The starting design is a 120-residue nanobody modelled against a polyketide cyclase/dehydrase/lipid transport protein from Rarobacter, where it sits across a patch of helix, strand and loop. The structures are computed, and every effect on binding is a judgment drawn from a predicted interface, not a measurement.

The target sequence is: MAKFDQIETGLEPLAARDAIHDYLWGQGWTVTQNGPWEADVERGSLGATALLGPFAGAGKHHVKFRMQVFATPGGVAAVRFQRFTGGDIGNKGAGRAAEIFAETVTEIAKQFGA

The starting binder is: EVQLVESGGGLVQAGGSLRLSCAASGFTISDLQGTWYRQAPGKEREWVAAILEGDRTLYADSVKGRFTISRDNSKNTVYLQMNSLKPEDTAVYYCNVGPLGMIPGAEEYWGQGTQVTVSS

Computed backbone of the complex, before any changes:
């Protein structure tokens, strides 16, 4: 079973998608759409993360996750976030990447969570 | 019964244009999203464009500015106007119709697709 974080929003699916994409763009993330309701979100460098480990700045650590916008019966969106961990093996900065992911999801939940 | 029929594909030279149609029967598309995907041999199916409630449109970066999705509710049909076609656009194009947002476990309805071939 794949691990993910999920946020229950008070926004309809399109509004949630737009608001969270705009937030991520404003924070310096690259958002690549795989569909109207799914995007891959990425920043940082694998080279910098591997070389500097926990000492690389937050924007230098490679972090990649998928966000998916789901409809719920009440007409509002639930948003699922799942971090890509395939680059973690042998990567001394992997713990910091996981922390950055968790912090990012927490902040999204504070701003857009119901 | 629900049916989706894609049409309008063909062979075209690079720089040319085609208009694809996705005709729906058995339901009304006015409150649903229409989505086009494409799949080239040996590649994963990729999203192309979507039209949502209120006729809001979204496009994959690779086609933005060249393709236009639209619909005609009186004909229960979604269209994809493809301009400035490139050999990289060669694929089978599929349409899909469904509610806004992803639905966990929902069965997807896909037609047989329509082949678009762009020669250099």

Residues are numbered sequentially along each chain, without an antibody scheme. The site centres on the target's W37, which is surrounded by the binder's Q33 in CDR1, L52 in CDR2, and L100 and M102 in CDR3. To one side, binder W47, A50 and L58 cover target P36; to the other, CDR3 runs along the target strand from Q68 to A71.

The binder's L52 rests against target L14 and W37. Does L52G reduce affinity? Yes, predicted affinity drops sharply, and no reliable pose emerges. Glycine has no side chain, so it probably leaves both hydrophobic residues uncovered.

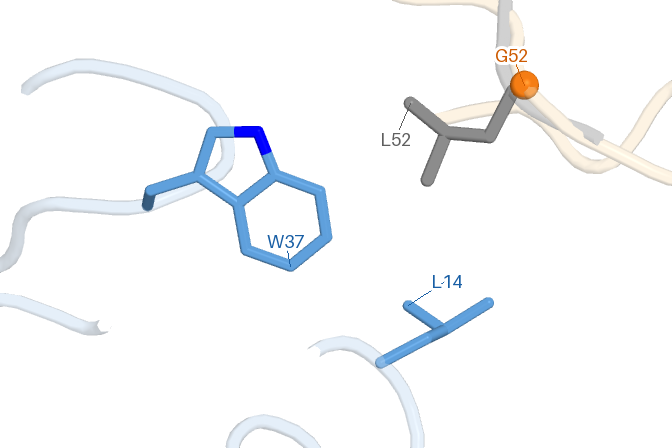
L52G is overlaid on the earlier pose near target L14 and W37, with old side chains gray, new ones orange and target residues blue. These views use one predicted model apiece and draw its polar contacts as dashes; the text goes by what most predictions agree on, which may be fewer bonds.

In CDR3, G101 only grazes target P13, W37, V69 and A71. Does G101D enhance binding? No, it reduces predicted binding. The binder's placement becomes uncertain, perhaps because a carboxylate is costly to bury among nonpolar neighbours.

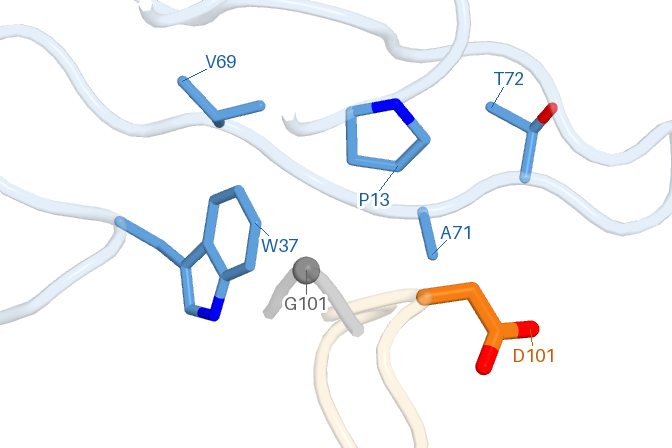
G101D is overlaid on the earlier pose among target P13, W37, V69 and A71.

Would L52N with G101P, altering the leucine on target L14 and W37 and that same glycine, be a step backward? Yes, modelled binding worsens greatly, with no settled pose. Asparagine may be too polar and proline may distort the loop, but their effects cannot be separated.

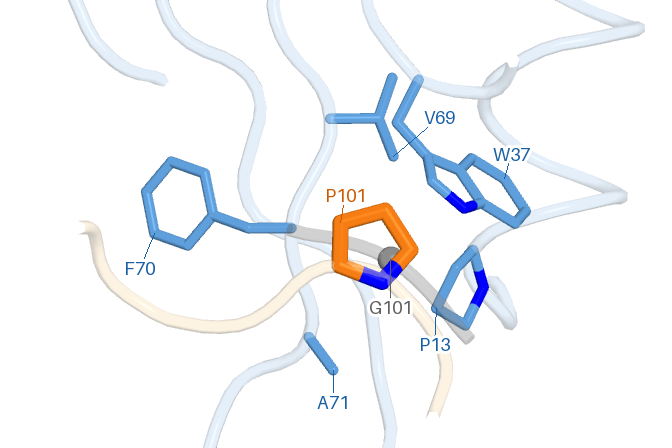
G101P is shown with target P13, W37, V69, F70 and A71.

R56 in CDR2 forms a salt bridge with target D18, while lying near the like charge of target R17. Does R56L lower affinity? Yes, computed affinity falls steeply, and the binder finds no dependable position. The charge pairing apparently matters more than the repulsion.

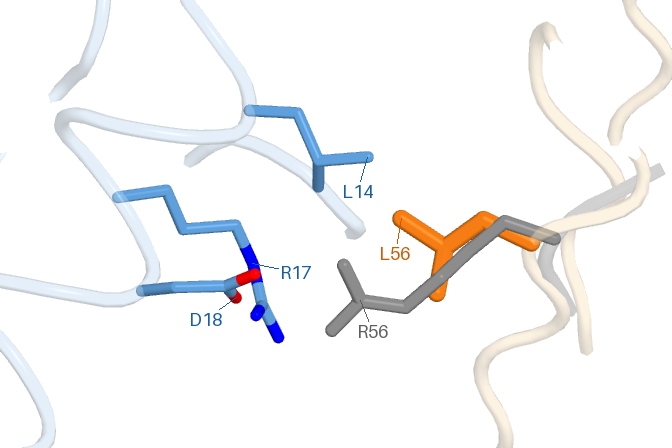
R56L is overlaid on the earlier pose beside target L14, R17 and D18.

The binder's Q33 both lies against target W37 and hydrogen bonds to it. Does Q33S strengthen binding? No, binding is predicted to be much weaker. The pose is uncertain; serine is polar too, but probably too short to do either job.

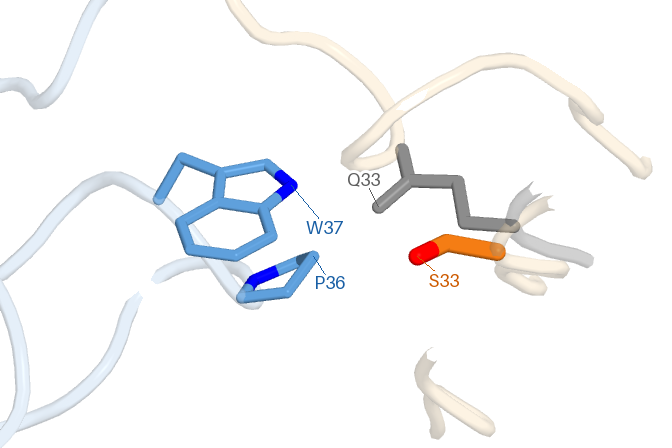
Binder replacement Q33S appears beside target P36 and W37.

The binder's M102 contacts target W37, Q68, V69 and F70, and its backbone hydrogen bonds to those of V69 and A71. Would M102Y be a setback? Yes, modelled binding worsens. Tyrosine keeps only the F70 contact, suggesting that its rigid ring cannot settle where methionine does.

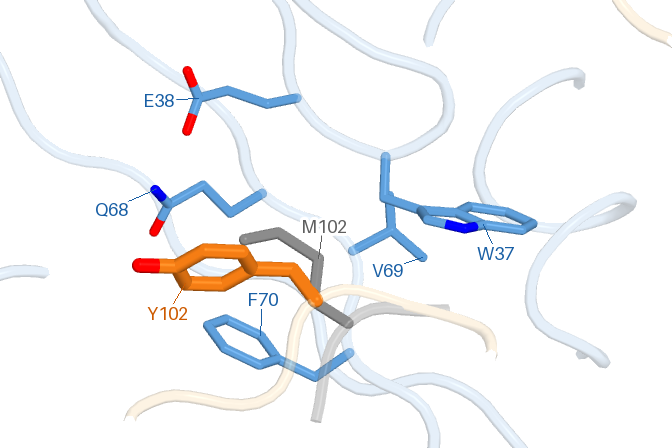
M102Y is shown with target W37, Q68, V69 and F70.

In CDR3, L100 leans on target W37, while I103 brushes target F70 and A71. Do L100Y and I103V together reduce affinity? No, predicted affinity increases, and this variant becomes the current lead. Y100 lies against target P13 and W37 and hydrogen bonds to E12 and the backbone of L14, while V103 just grazes target A71. Binder R56 switches its salt bridge from target D18 to E12, leaving R17 behind, and binder L58 gains target L14. The tyrosine looks the likelier contributor, though this step does not isolate it.

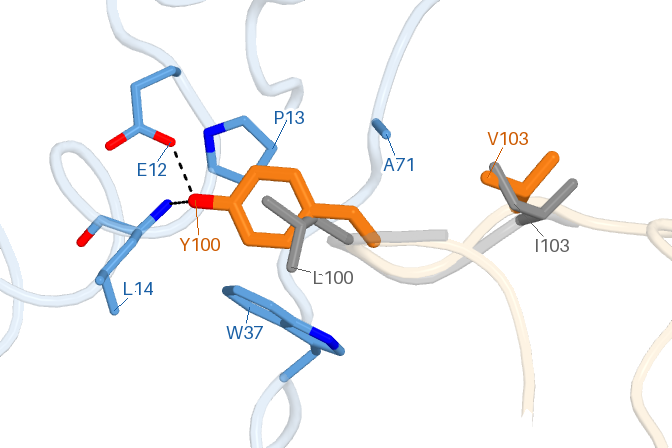
L100Y and I103V appear with target E12, P13, L14, W37 and A71.

Binder M102 still holds target W37 and the neighbouring strand. Does M102L enhance binding? Yes, it enhances predicted binding and joins the current lead. Leucine keeps the same partners and backbone hydrogen bonds, so the contacts do not explain the gain. Possibly a less flexible side chain loses less freedom on binding.

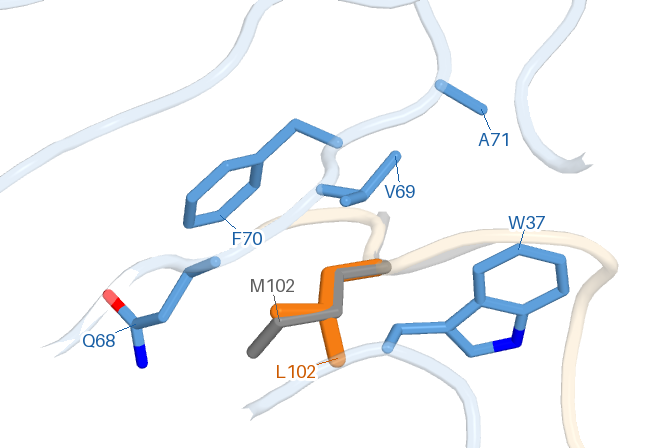
M102L is shown with target W37 and Q68 through A71.

Binder L52 covers target L14 and W37, and binder R56 now pairs with target E12 and touches L14. Would L52Y with R56M be a step backward? Yes, a large one in the prediction, which yields no trustworthy pose. The missing positive charge, crowding by tyrosine, or both could be responsible.

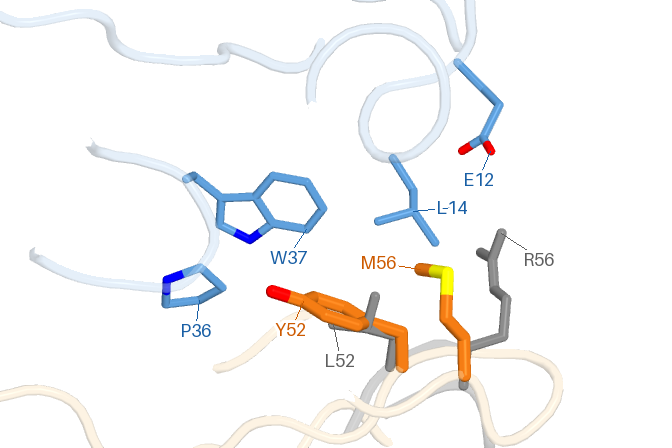
L52Y and R56M are overlaid on the earlier pose near target E12, L14, P36 and W37.

G54 in CDR2 has no lasting target contact, and binder G101 has only faint ones. Do G54R and G101A reduce affinity? No, predicted affinity seems steady, and neither is kept. R54 finds no stable partner, while A101 nestles against target P13, W37 and A71. Binder T35 reaches target P36, but binder E53 nears target E12, so repulsion may offset the added packing.

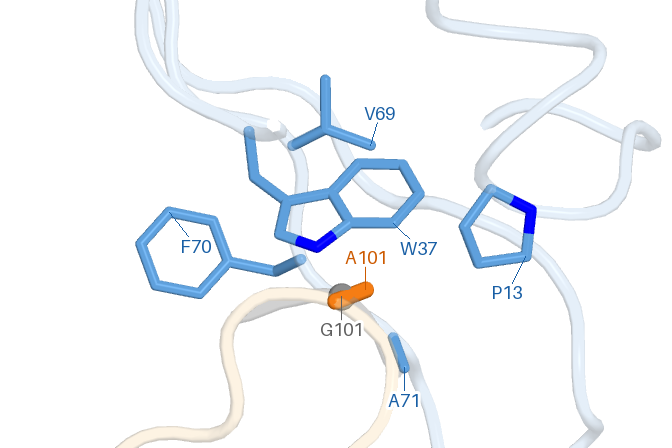
G101A appears among target P13, W37, V69, F70 and A71.

Binder Y100 engages target E12, P13, L14 and W37. Does Y100R improve binding? No, it greatly reduces computed binding. Arginine makes no salt bridge with E12 and merely skims target P13, W37 and A71. Its flexible chain seems a poor substitute for a ring holding a hydroxyl in place.

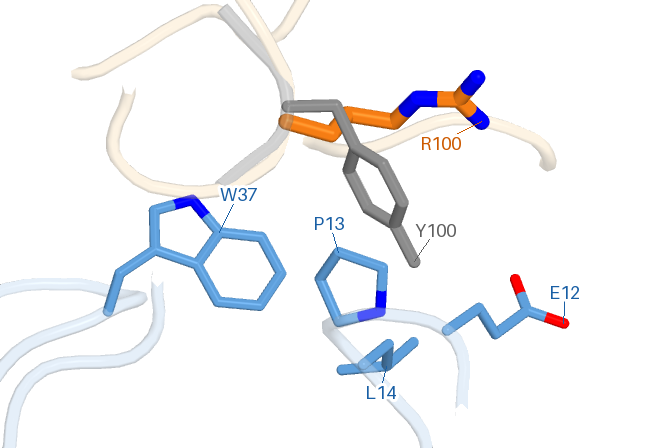
Y100R is shown with target E12, P13, L14 and W37.

Now flanked by Y100 and L102, binder G101 still brushes target P13, W37, V69 and A71. Would G101D be a setback in this setting? Yes, modelled binding worsens severely, and no clear pose forms. The spot again appears inhospitable to a charged group.

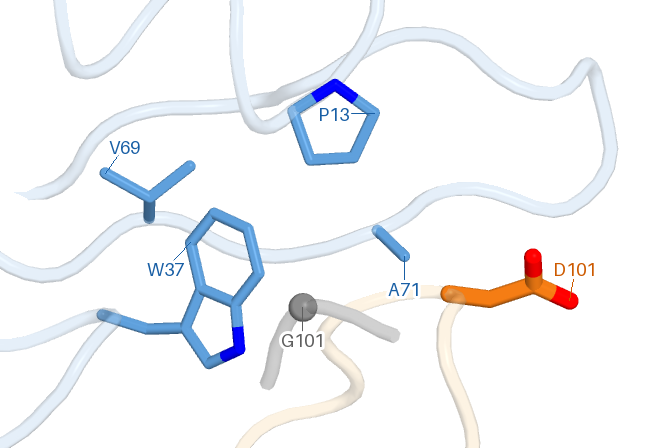
G101D is superimposed on the earlier pose beside target P13, W37, V69 and A71.

Two CDR3 prolines meet the target: P99 lightly at W37, and P104 more fully at F70. Do P99A and P104K lower affinity? Yes, predicted affinity falls a long way. Neither new residue holds a steady contact. Lost packing and a floppier loop are both plausible causes, and neither replacement can be singled out.

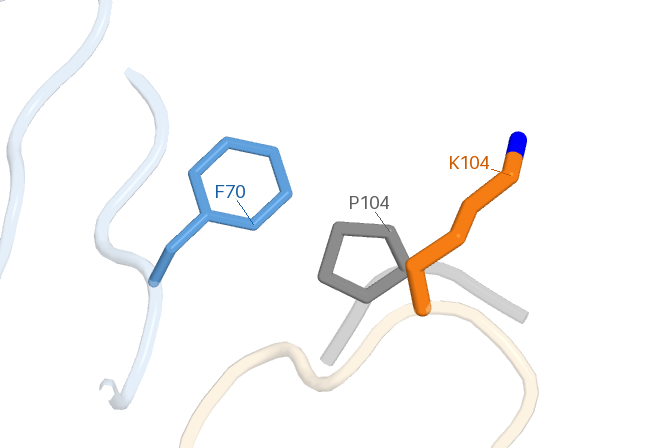
P104K appears beside target F70.

Does binding improve with L52F and G101N, which enlarge the leucine on target L14 and W37 and the lightly touching glycine? No, predicted binding declines. F52 keeps both partners, and N101 only skims target F70 and A71. Binder Y100 loses both hydrogen bonds and binder L102 loses target W37, suggesting that the pair displaces CDR3.

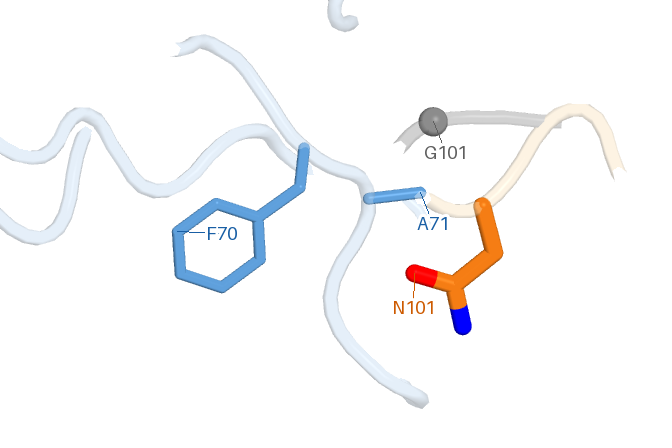
G101N is shown near target F70 and A71, with the old binder overlaid on the new pose.

Would G101W, putting the largest side chain where glycine grazes target P13, W37, V69 and A71, be a step backward? Yes, computed binding is far worse, and the binder cannot be placed with confidence. There is probably no room for an indole.

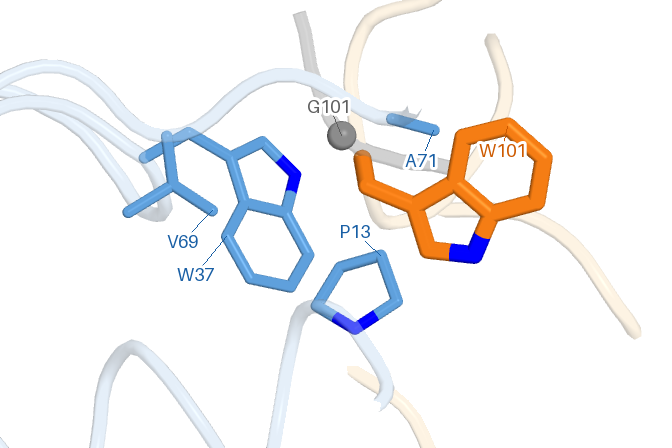
G101W appears among target P13, W37, V69 and A71.

Does G101V, a more modest hydrophobic replacement at that same glycine, reduce affinity? Yes, predicted affinity decreases. Valine does contact target P13, W37, F70 and A71, but the binder's Q33 stops packing against W37, its Y100 loses the hydrogen bond to target L14, and its L102 loses the one to target V69. The branched side chain seems to wedge the surfaces apart.

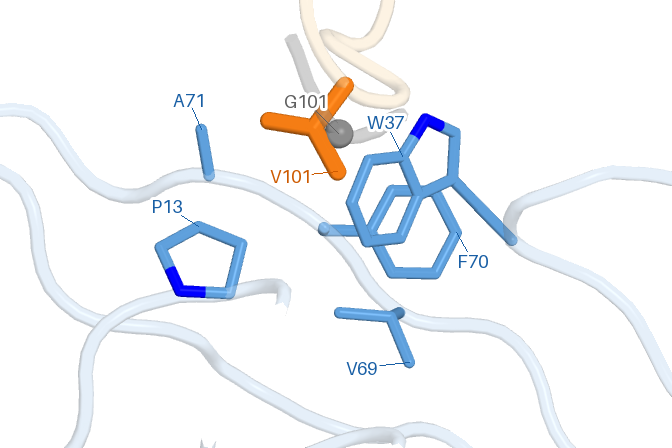
G101V is shown with target P13, W37, V69, F70 and A71.

L58 in CDR2 lies against target L14, R17 and P36. Does L58I enhance binding? Yes, modelled binding improves, and the current lead takes it on. Isoleucine keeps R17 and P36 but gives up L14, while binder T35 gains contact with P36. Branching nearer the backbone may let this face sit more snugly on the target's proline.

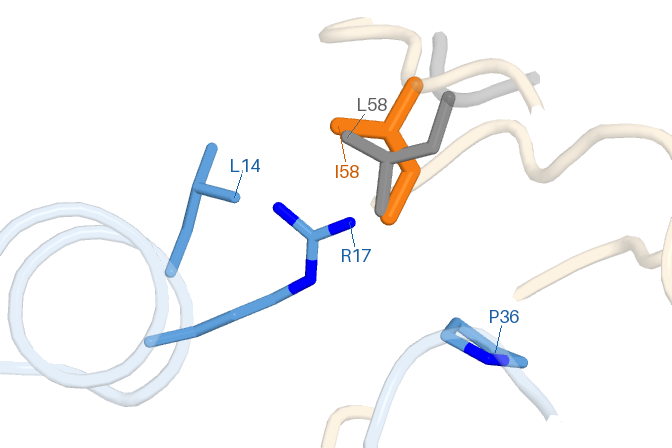
L58I appears beside target L14, R17 and P36.

Binder L102 fits against target W37, Q68, V69 and F70. Would L102Y be a setback? Yes, predicted binding worsens. The backbone hydrogen bonds to target V69 and A71 survive, but only F70 remains as a packing partner, again suggesting that the ring is the wrong shape.

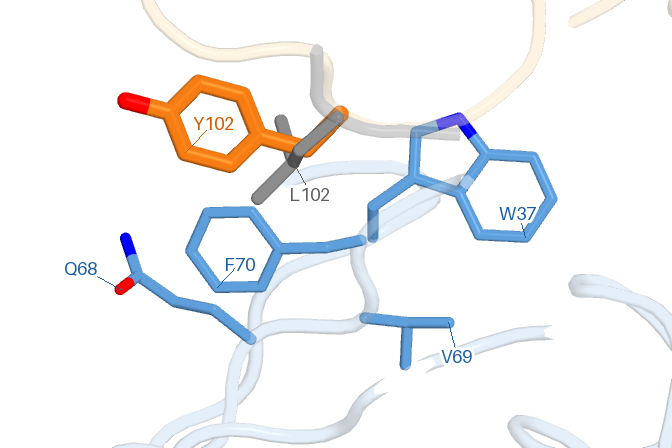
L102Y is shown with target W37, Q68, V69 and F70.

Binder Y100 hydrogen bonds to target E12 and the L14 backbone while covering P13 and W37. Does Y100F, which removes only the hydroxyl, reduce affinity? Yes, computed affinity decreases. Phenylalanine makes neither bond and only brushes target W37 and A71, so the hydroxyl probably also anchors the ring.

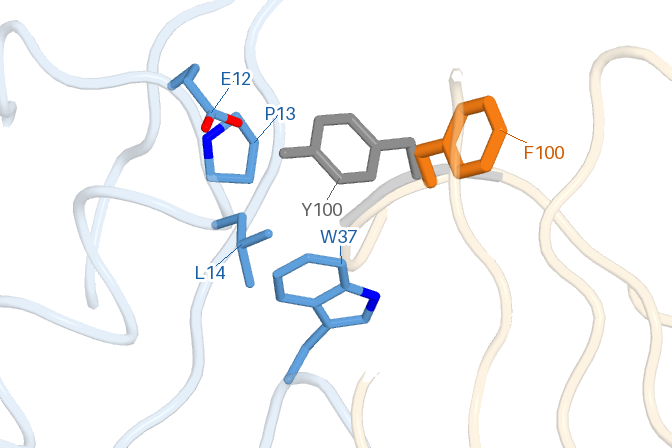
Y100F appears with target E12, P13, L14 and W37.

The best design carries L58I, L100Y, M102L and I103V. Its interface is confidently modelled, and it is predicted to bind far better than the start.

Its sequence is: EVQLVESGGGLVQAGGSLRLSCAASGFTISDLQGTWYRQAPGKEREWVAAILEGDRTIYADSVKGRFTISRDNSKNTVYLQMNSLKPEDTAVYYCNVGPYGLVPGAEEYWGQGTQVTVSS

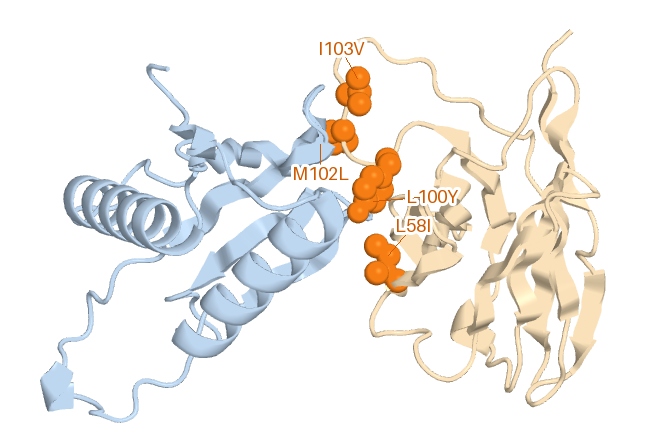
The final complex shows the target in pale blue and the binder in pale orange, with side chains that differ from the start as orange spheres.

The predictions favor a binder that encloses target W37 with glutamine at 33, leucine at 52, tyrosine at 100 and leucine at 102. The tyrosine should keep its hydrogen bonds to target E12 and L14, and the backbone at 102 should pair with target V69 and A71. Around this core they favor arginine at 56 for a salt bridge, isoleucine at 58 joining binder T35, W47 and A50 over target P36, and probably proline at 104 against target F70.

Binder position 101 is best left as glycine, with alanine apparently tolerated and larger or charged residues disfavored. The predictions also argue against shortening 33 or 52, removing the charge at 56, or placing tyrosine at 102. On this target, they reward a close fit that preserves the hydrogen bonds over added bulk.